Biochemist: The target is BaeB, a putative zinc-dependent hydrolase of polyketide biosynthesis from Actinomycetes, and the binder is a nanobody, numbered sequentially along its chain.

Target: MIDAAGLRITVMATPGHTADSLSFVLDDAVLTADTVLGRGTTVIDTEDGSLGDYLESLRRLRGMGPRMVLPGHGPELPNLDAVASGYLAHREQRLNQVRSALTELGEDATARQIVEHVYVDVDEELWGAAEWSVQAQLDYLRAH

Starting nanobody: EVQLVESGGGLVQAGGSLRLSCVASGITLYNRLLAWYRQPPGNERDWVATIQDDSTKYADSVKGRFTVSRDNAKNTLYLQMNSLEPEDTATYYCWDLEFNIWGQGTLVTVSS

Here is the predicted structure of the unmutated complex.
């Protein structure tokens, strides 16, 4: 616990983008910086972060109730529980798309093959970024 | 809920300009890969422009005429369209790569 300028601040580990990512919890708000709500899986550091850690951090934040969310960039978001729940739902939808692709293409399918299957409406020049995102999800699914 | 909502479409004469907006709710747009697509009537959806961090890319057909930008404080993606041509007539969509979410679209009609 840190006491700064009359505020009580609890430091909470919220790994995912990196193993060292933190959030700062106040009575009525949480400062999530870039770790939970500021970046997608395309920026998860594969050496130091993981989608599994990210999902668990979201679940822990969801359990903290309806605090205001103060992300590092962008406007404040009301109701931490609702925001974290929305992110988890969308992450699960994305994982299900990859699962379905693996069922159709085979469990050994590459990230590129999955991108071609899932992102059929997306131009080829964006497939590199899509592969990075899909690879993080494949790594998660294959480890669990 | 995470939503993307486009606005700013309308009827404009050839040579004119429009600015499209895509407002996000339930998500911050900071540092995400975002794109504009368009669907001409009766045709498939075509890529228009992409923004990731500070990097932008454009389809050849719009390069030099269209500019994509992001205002993080307003949680809004923009498409500035200048020197519009009748071939730019389409429904314009914003899209987020990571969640694979599309907005509902905004119609742009360019008359000659």
């Amino acid at each position: 616990m840190i006491d700064a300028a009359g505020l009580r601040i609890t430091v909470m580990a919220t790994p995912g983008h990196t193993a060292d990512s933190l959030s700062f919890v106040l009575d009525d708000a949480v400062l999530t910086a870039d770790t939970v709500l500021g970046r997608g899986t395309t920026v998860i550091d594969t050496e130091d972060g993981s989608l599994g850690d990210y999902l668990e951090s979201l679940r822990r934040l969801r359990g903290m109730g309806p605090r205001m969310v103060l992300p590092g960039h962008g406007p404040e978001l009301p109701n931490l529980d609702a925001v974290a729940s929305g992110y988890l739902a969308h992450r699960e939808q994305r994982l299900n798309q990859v699962r379905s692709a693996l069922t159709e293409l085979g469990e050994d399918a590459t990230a590129r093959q999955i991108v071609e299957h899932v992102y059929v409406d997306v131009d080829e020049e964006l497939w590199g970024a899509a592969e990075w995102s899909v690879q993080a999800q494949l790594d998660y699914l294959r480890a669990h | 809920e995470v939503q993307l909502v486009e606005s700013g479409g309308g009827l404009v004469q050839a040579g004119g300009s429009l600015r499209l907006s895509c407002v996000a709710s339930g998500i911050t747009l900071y540092n995400r890969l975002l794109a504009w697509y368009r669907q001409p009537p009766g045709n498939e959806r075509d890529w228009v422009a992409t923004i990731q961090d500070d990097s932008t890319k454009y389809a050849d057909s719009v390069k030099g005429r269209f500019t994509v930008s992001r205002d993080n404080a307003k949680n809004t993606l923009y498409l500035q369209m200048n020197s519009l041509e009748p071939e730019d007539t389409a429904t314009y969509y914003c899209w987020d790569l990571e969640f694979n979410i599309w907005g509902q679209g905004t119609l742009v009609t360019v008359s000659s």

How does it sit?

Structural biologist: All structures and binding effects here are computed, not measured. CDR1 lies along target Arg39, Pro71, His73 and Tyr87. CDR3 reaches the helix carrying target His90, Arg91 and Arg94, and the surface from Tyr119 to Ser133. CDR2 and the framework add contacts around target Asp123 to Leu126.

Biochemist: Does E98Y+N100Y weaken or strengthen the association?

Structural biologist: It is predicted to weaken it greatly. Binder Glu98 forms a salt bridge with target Arg91 and hydrogen bonds with Thr41 and Ser133, while binder Asn100 rests against target Arg94. The candidate has no reliable placement. Losing an acid beside these arginines is a plausible cause, though either bulky ring could contribute.

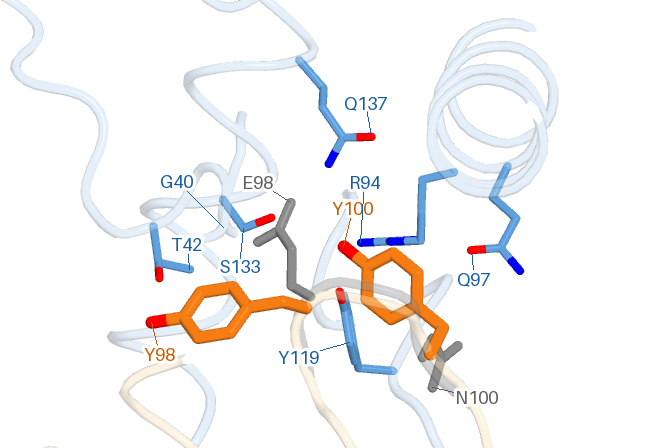
E98Y+N100Y overlaid on the parent's pose near target Arg94 and Ser133, with old side chains gray, new ones orange and target residues blue. In every panel, a dashed line is a polar contact in that particular model; the text goes by what most predictions agree on, which may be fewer bonds.

Biochemist: Could L33A+F99Y boost binding?

Structural biologist: No, it is predicted to reduce binding sharply. In the parent sequence, Leu33 meets target Leu126, and Phe99 lies against target Tyr87, His90 and Arg91. Alanine shortens a hydrophobic side chain and tyrosine adds a hydroxyl, but the candidate's pose is too uncertain to show which matters.

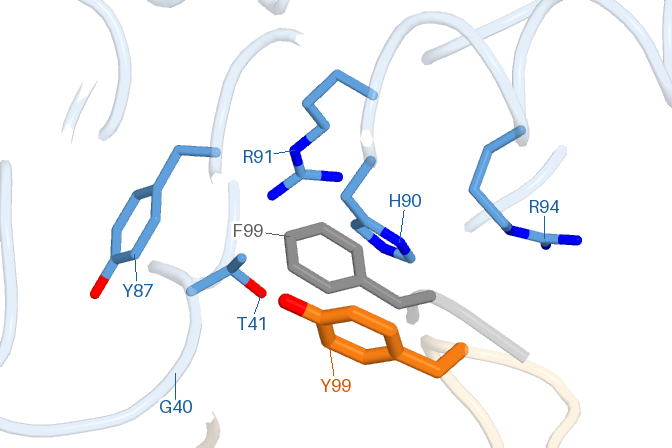
F99Y beside target Tyr87, His90 and Arg91.

Biochemist: I'm worried I27V+L97H might wreck binding. Should I be?

Structural biologist: Yes, binding is predicted to worsen greatly. Binder Ile27 touches target Tyr87. Binder Leu97 nestles against target Ala129 and Ala130, with its backbone hydrogen-bonded to Tyr119. A polar ring may suit those alanines poorly, though no dependable pose emerges and the smaller valine could share the blame.

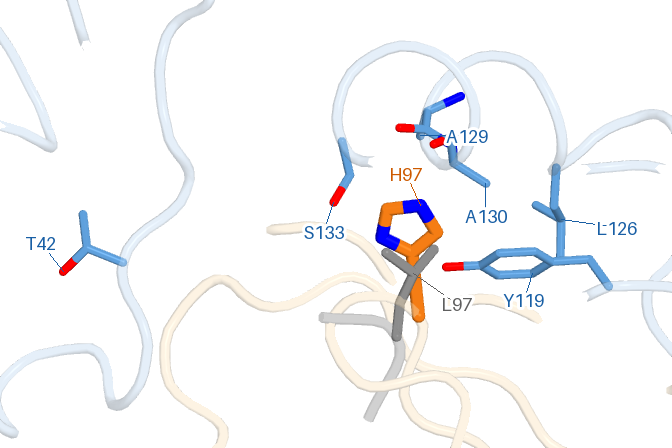
L97H near target Tyr119, Ala129 and Ala130.

Biochemist: Would K57R+F99Y make the binder better?

Structural biologist: Probably not; it looks worse in the prediction. Binder Lys57, in CDR2, pairs with target Glu125, and arginine keeps the charge, although the new contacts can't be established. Both candidates with Tyr99 lose ground, which casts suspicion on the hydroxyl without isolating it.

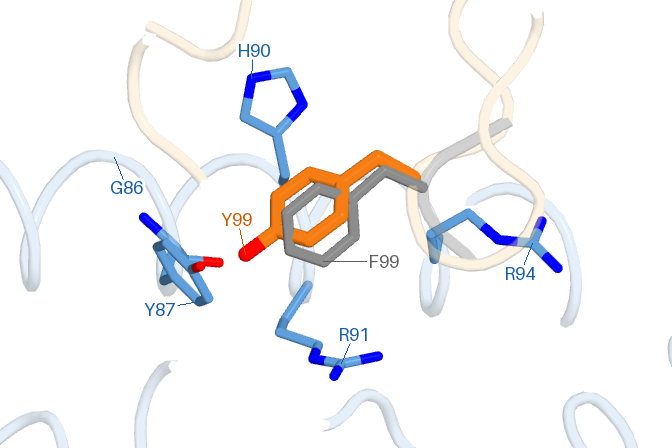
F99Y overlaid on the parent's pose, near target Tyr87, His90 and Arg91.

Biochemist: Would Y30I+L97Q be preferred over the parent sequence?

Structural biologist: No, the parent is predicted to bind better. The binder gives up the Tyr30 ring that meets target His73, and places a polar amide where Leu97 meets the target's alanines. Either might cost it, and the model can't settle on a placement.

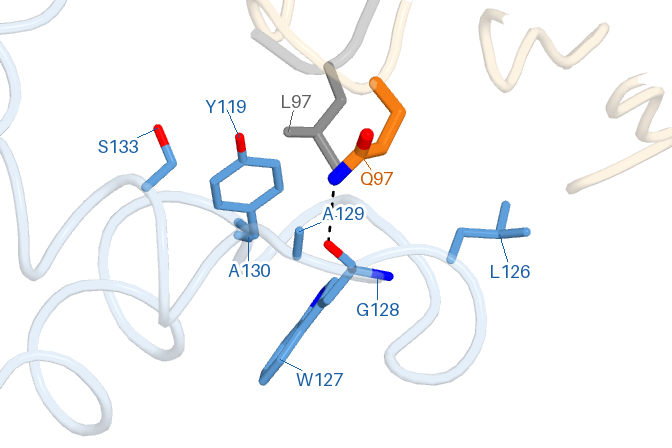
L97Q near target Leu126, Ala129 and Ala130.

Biochemist: Does L97Y+N100K weaken or strengthen the association?

Structural biologist: The prediction is a large weakening. With no trustworthy pose, I can only infer that tyrosine crowds the binder's Leu97 site, or that lysine, replacing Asn100, is repelled by target Arg94.

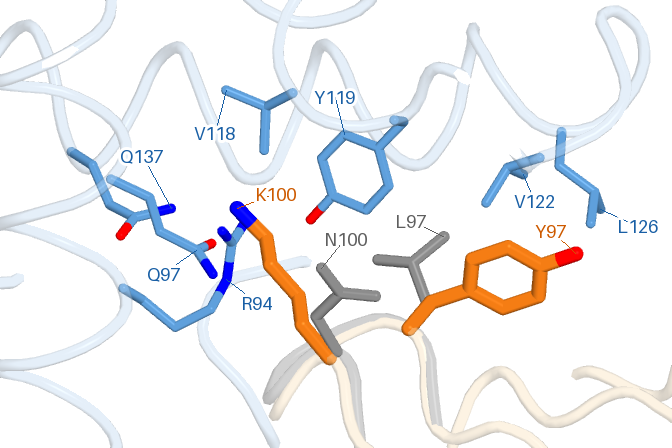
L97Y+N100K overlaid on the parent's pose, near target Arg94, Tyr119 and Leu126.

Biochemist: Could Y30H+R32L boost binding?

Structural biologist: No, binding is expected to stay about level. Binder His30 keeps the ring contact with target His73. Binder Arg32 only grazes target Gly40 and Tyr87, and leucine finds no lasting partner. The nanobody shifts, gaining hydrogen bonds from its Gly26 to target His90 and its Thr28 to target Arg39. However, its Ile27 leaves target Tyr87, and its Trp47 leaves target Asp123 and Glu125. These changes may cancel, and the parent stays.

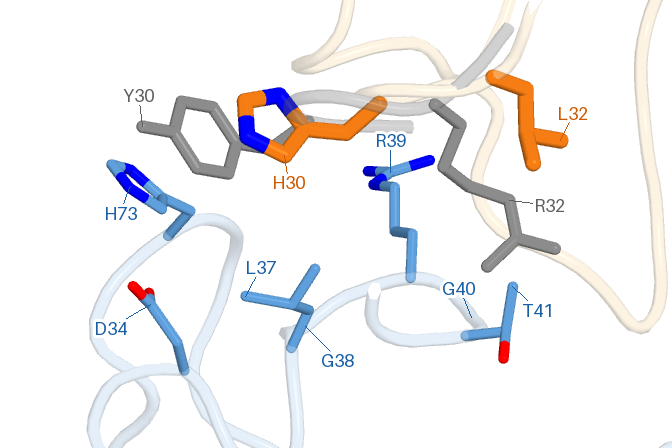
Y30H+R32L near target Arg39, Gly40 and His73.

Biochemist: Should I worry that I27W+F99I might wreck binding?

Structural biologist: Yes, the predicted loss is large. Binder Ile27 and Phe99 both touch target Tyr87, so this enlarges one neighbour while removing the other's flat ring. That may spoil their fit, but the candidate's placement is too doubtful to tell.

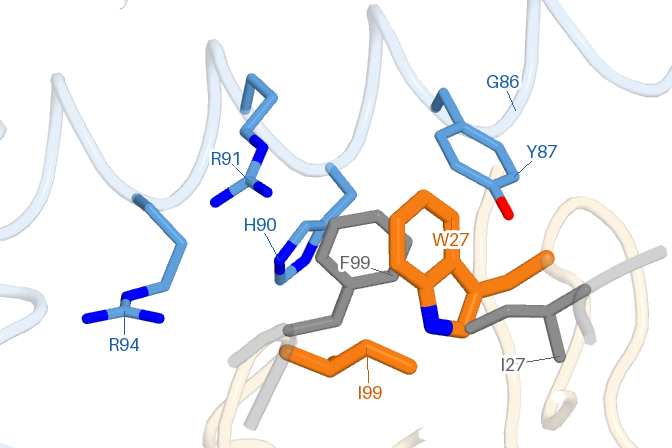
I27W+F99I around target Tyr87, His90 and Arg91.

Biochemist: Would L97F alone make the binder better?

Structural biologist: Probably not; as modelled, it looks far worse. No convincing pose appears, but this single substitution suggests hydrophobicity isn't enough. Target Ala129 and Ala130 have tiny side chains, so the binder sits close to their helix, perhaps too close for a rigid ring.

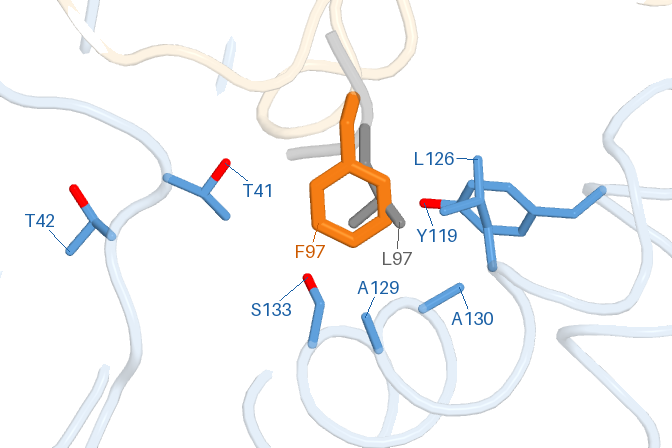
L97F near target Tyr119, Ala129 and Ala130.

Biochemist: Would W95E be preferred over the parent sequence?

Structural biologist: No, the parent is expected to bind better. Binder Trp95, at the base of CDR3, covers target Tyr119, Val122 and Leu126. Glutamate's position is uncertain, but a smaller, charged side chain presumably covers this hydrophobic patch poorly.

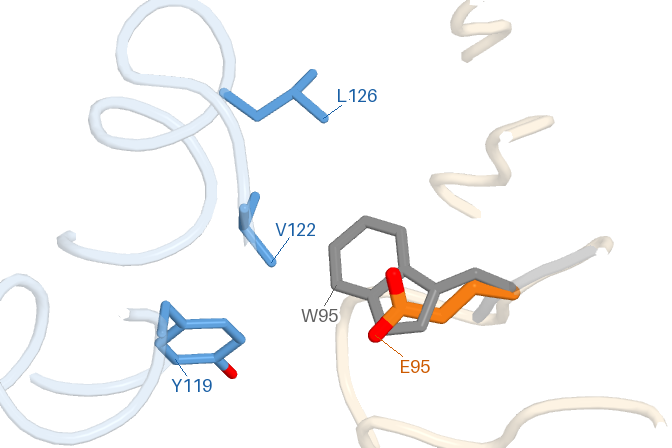
W95E overlaid on the parent's pose, beside target Tyr119, Val122 and Leu126.

Biochemist: Does L97K weaken or strengthen the association?

Structural biologist: It weakens it greatly in the prediction. The candidate can't be placed reliably, but lysine would bring a charge to where binder Leu97 meets the target's alanines, and their methyl groups can't compensate for the water it would shed.

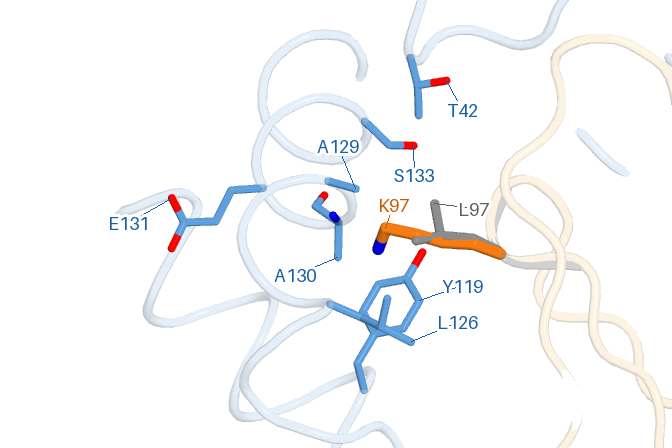
L97K overlaid on the parent's pose, near target Leu126, Ala129 and Ala130.

Biochemist: Could L97V boost binding?

Structural biologist: No, it is predicted to reduce binding severely, again without a clear pose. Valine is nonpolar but shorter, and branches next to the backbone, so it may fall short of the target's alanines. Taken together, the substitutions suggest this site wants leucine's particular shape as well as its hydrophobicity.

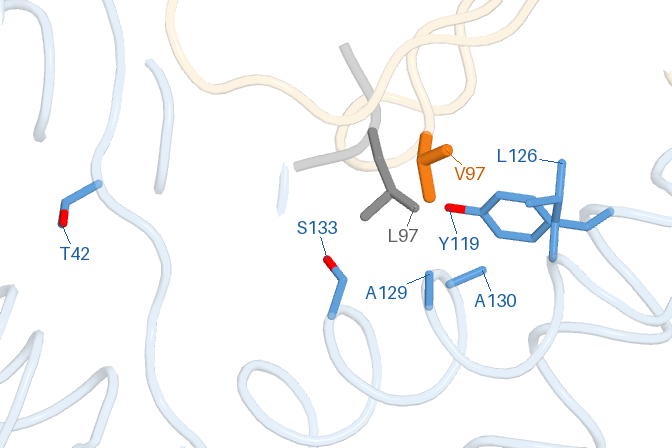
L97V near target Tyr119, Ala129 and Ala130.

Biochemist: I'm worried T28Y might wreck binding. Should I be?

Structural biologist: No, it should enhance it, according to the prediction. Binder Thr28, in CDR1, touches target Pro71. Tyr28 instead lies against target Leu37 and His73, and forms a backbone-to-backbone hydrogen bond with Thr41. The broad ring probably covers these loops better.

The nanobody also moves. Its Gly26 backbone bonds to target Thr41, and its Ala73 backbone to target Arg39. Against that, its Ile27 and Trp47 lose their contacts, and its Arg32 approaches the like charge of target Arg91. This candidate becomes the parent sequence.

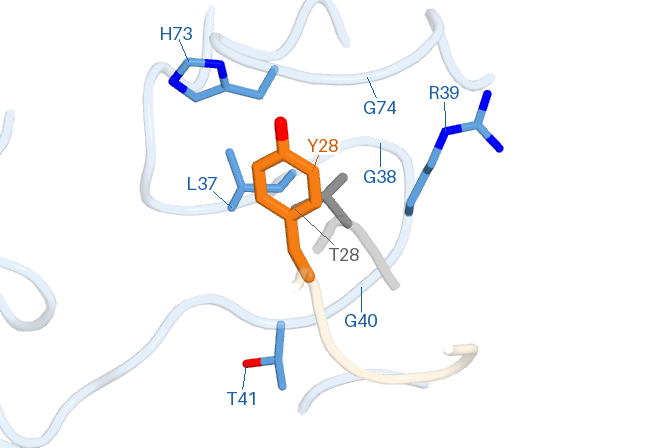
T28Y among target Leu37, Thr41 and His73.

Biochemist: Would G26I+R32K make that binder better?

Structural biologist: Probably not; the prediction looks worse. The binder's Gly26 backbone bonds to target Thr41 and His90, whereas Ile26 merely brushes target Gly86. Binder Lys32 sits clear of target Arg91 but finds no regular partner.

In the altered pose, binder Leu29 gains target Tyr87 and binder Glu98 bonds to target Ser133. But the binder's Tyr28 loses target Leu37 and His73, and its Ala73 loses target Arg39. Glycine's flexibility may help seat the loop, though neither substitution is isolated.

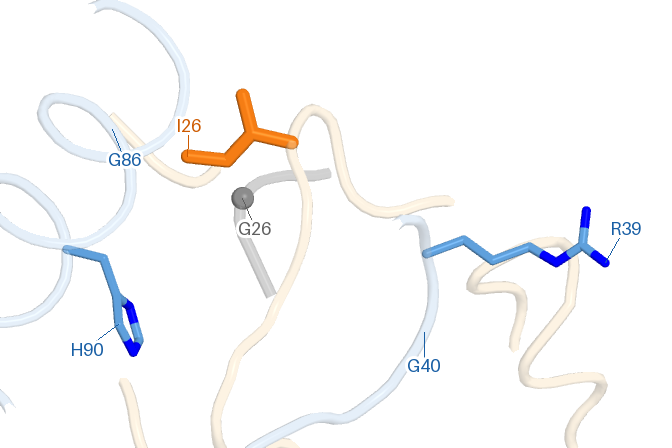
G26I near target Gly86 and His90.

Biochemist: Would E98D+N100D be preferred over the parent sequence?

Structural biologist: Yes, it is predicted to bind better. In this parent, Glu98 pairs with target Arg91 but no longer engages Gly40 or Thr41. The shorter Asp98 keeps the salt bridge, tucks against both residues, and hydrogen-bonds to target Thr41 and Ser133. Binder Asn100 had moved to target Val118 and Tyr119, while Asp100 forms a salt bridge with target Arg94. Giving each arginine an acid plausibly helps, though I can't divide the credit.

The pose adjusts too. Binder Ile27 regains target Tyr87, binder Tyr28 trades target His73 for Val69, and binder Arg32 moves away from target Arg91, while the Gly26 bond to target Thr41 goes. Both substitutions carry forward.

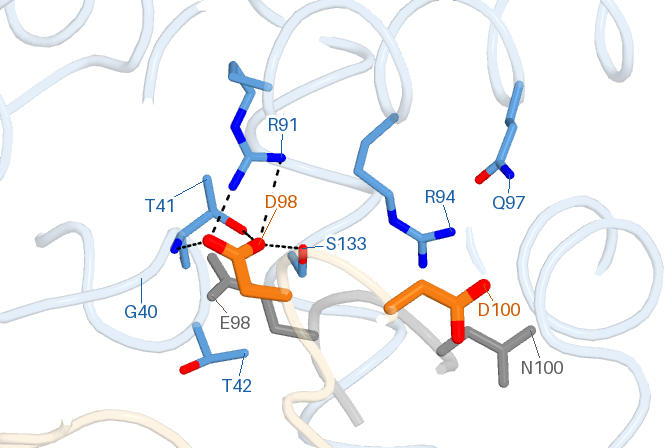
E98D+N100D among target Thr41, Arg91, Arg94 and Ser133.

Biochemist: Does I27Y+S55T weaken or strengthen the association?

Structural biologist: It is predicted to strengthen it, and both are kept. Binder Tyr27 meets target Tyr87, as isoleucine did. Binder position 55, in CDR2, has no persistent target contact with either side chain, and binder Phe99 loses its contact with target Arg91. Two aromatic rings may fit together better, but the contacts don't explain the gain or assign it to one substitution.

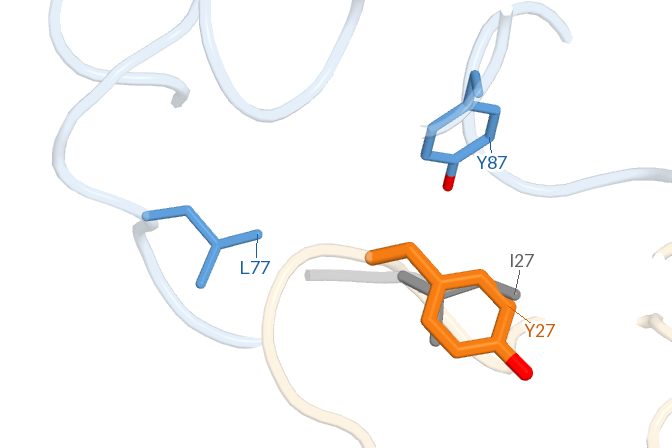
I27Y beside target Leu77 and Tyr87.

Biochemist: Which design is best overall?

Structural biologist: The one carrying I27Y+T28Y+S55T+E98D+N100D. It is predicted to bind far better than the start, with moderate confidence in the modelled interface.

Final nanobody: EVQLVESGGGLVQAGGSLRLSCVASGYYLYNRLLAWYRQPPGNERDWVATIQDDTTKYADSVKGRFTVSRDNAKNTLYLQMNSLEPEDTATYYCWDLDFDIWGQGTLVTVSS

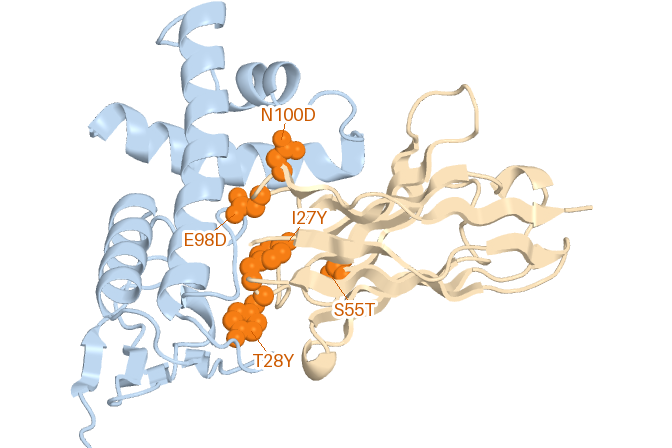
The final complex, with the target pale blue, the binder pale orange and side chains that differ from the start as orange spheres.

Biochemist: So what does this target want from a binder?

Structural biologist: The predictions favor rings in CDR1. Binder Tyr28 has the clearest support, and in the final model it spreads across target Leu37, Val69, Pro71, Gly74, Pro75 and Leu77. Beside it, binder Tyr27 meets target Tyr87, and a ring at binder position 30 meets target His73.

In CDR3, they favor aspartates at 98 and 100, facing target Arg91 and Arg94, along with three hydrophobic residues. Binder Trp95 covers target Tyr119 and Val122, binder Leu97 fits against target Tyr119 and Ala130, and binder Phe99 lies on target Tyr87 and His90.

They argue most firmly against replacing the binder's Leu97, and also against an acid at 95. More tentatively, since these substitutions come only in pairs, they discourage replacing its Gly26 or Phe99, shrinking its Leu33, or putting tyrosine or lysine where the aspartates face the target's arginines.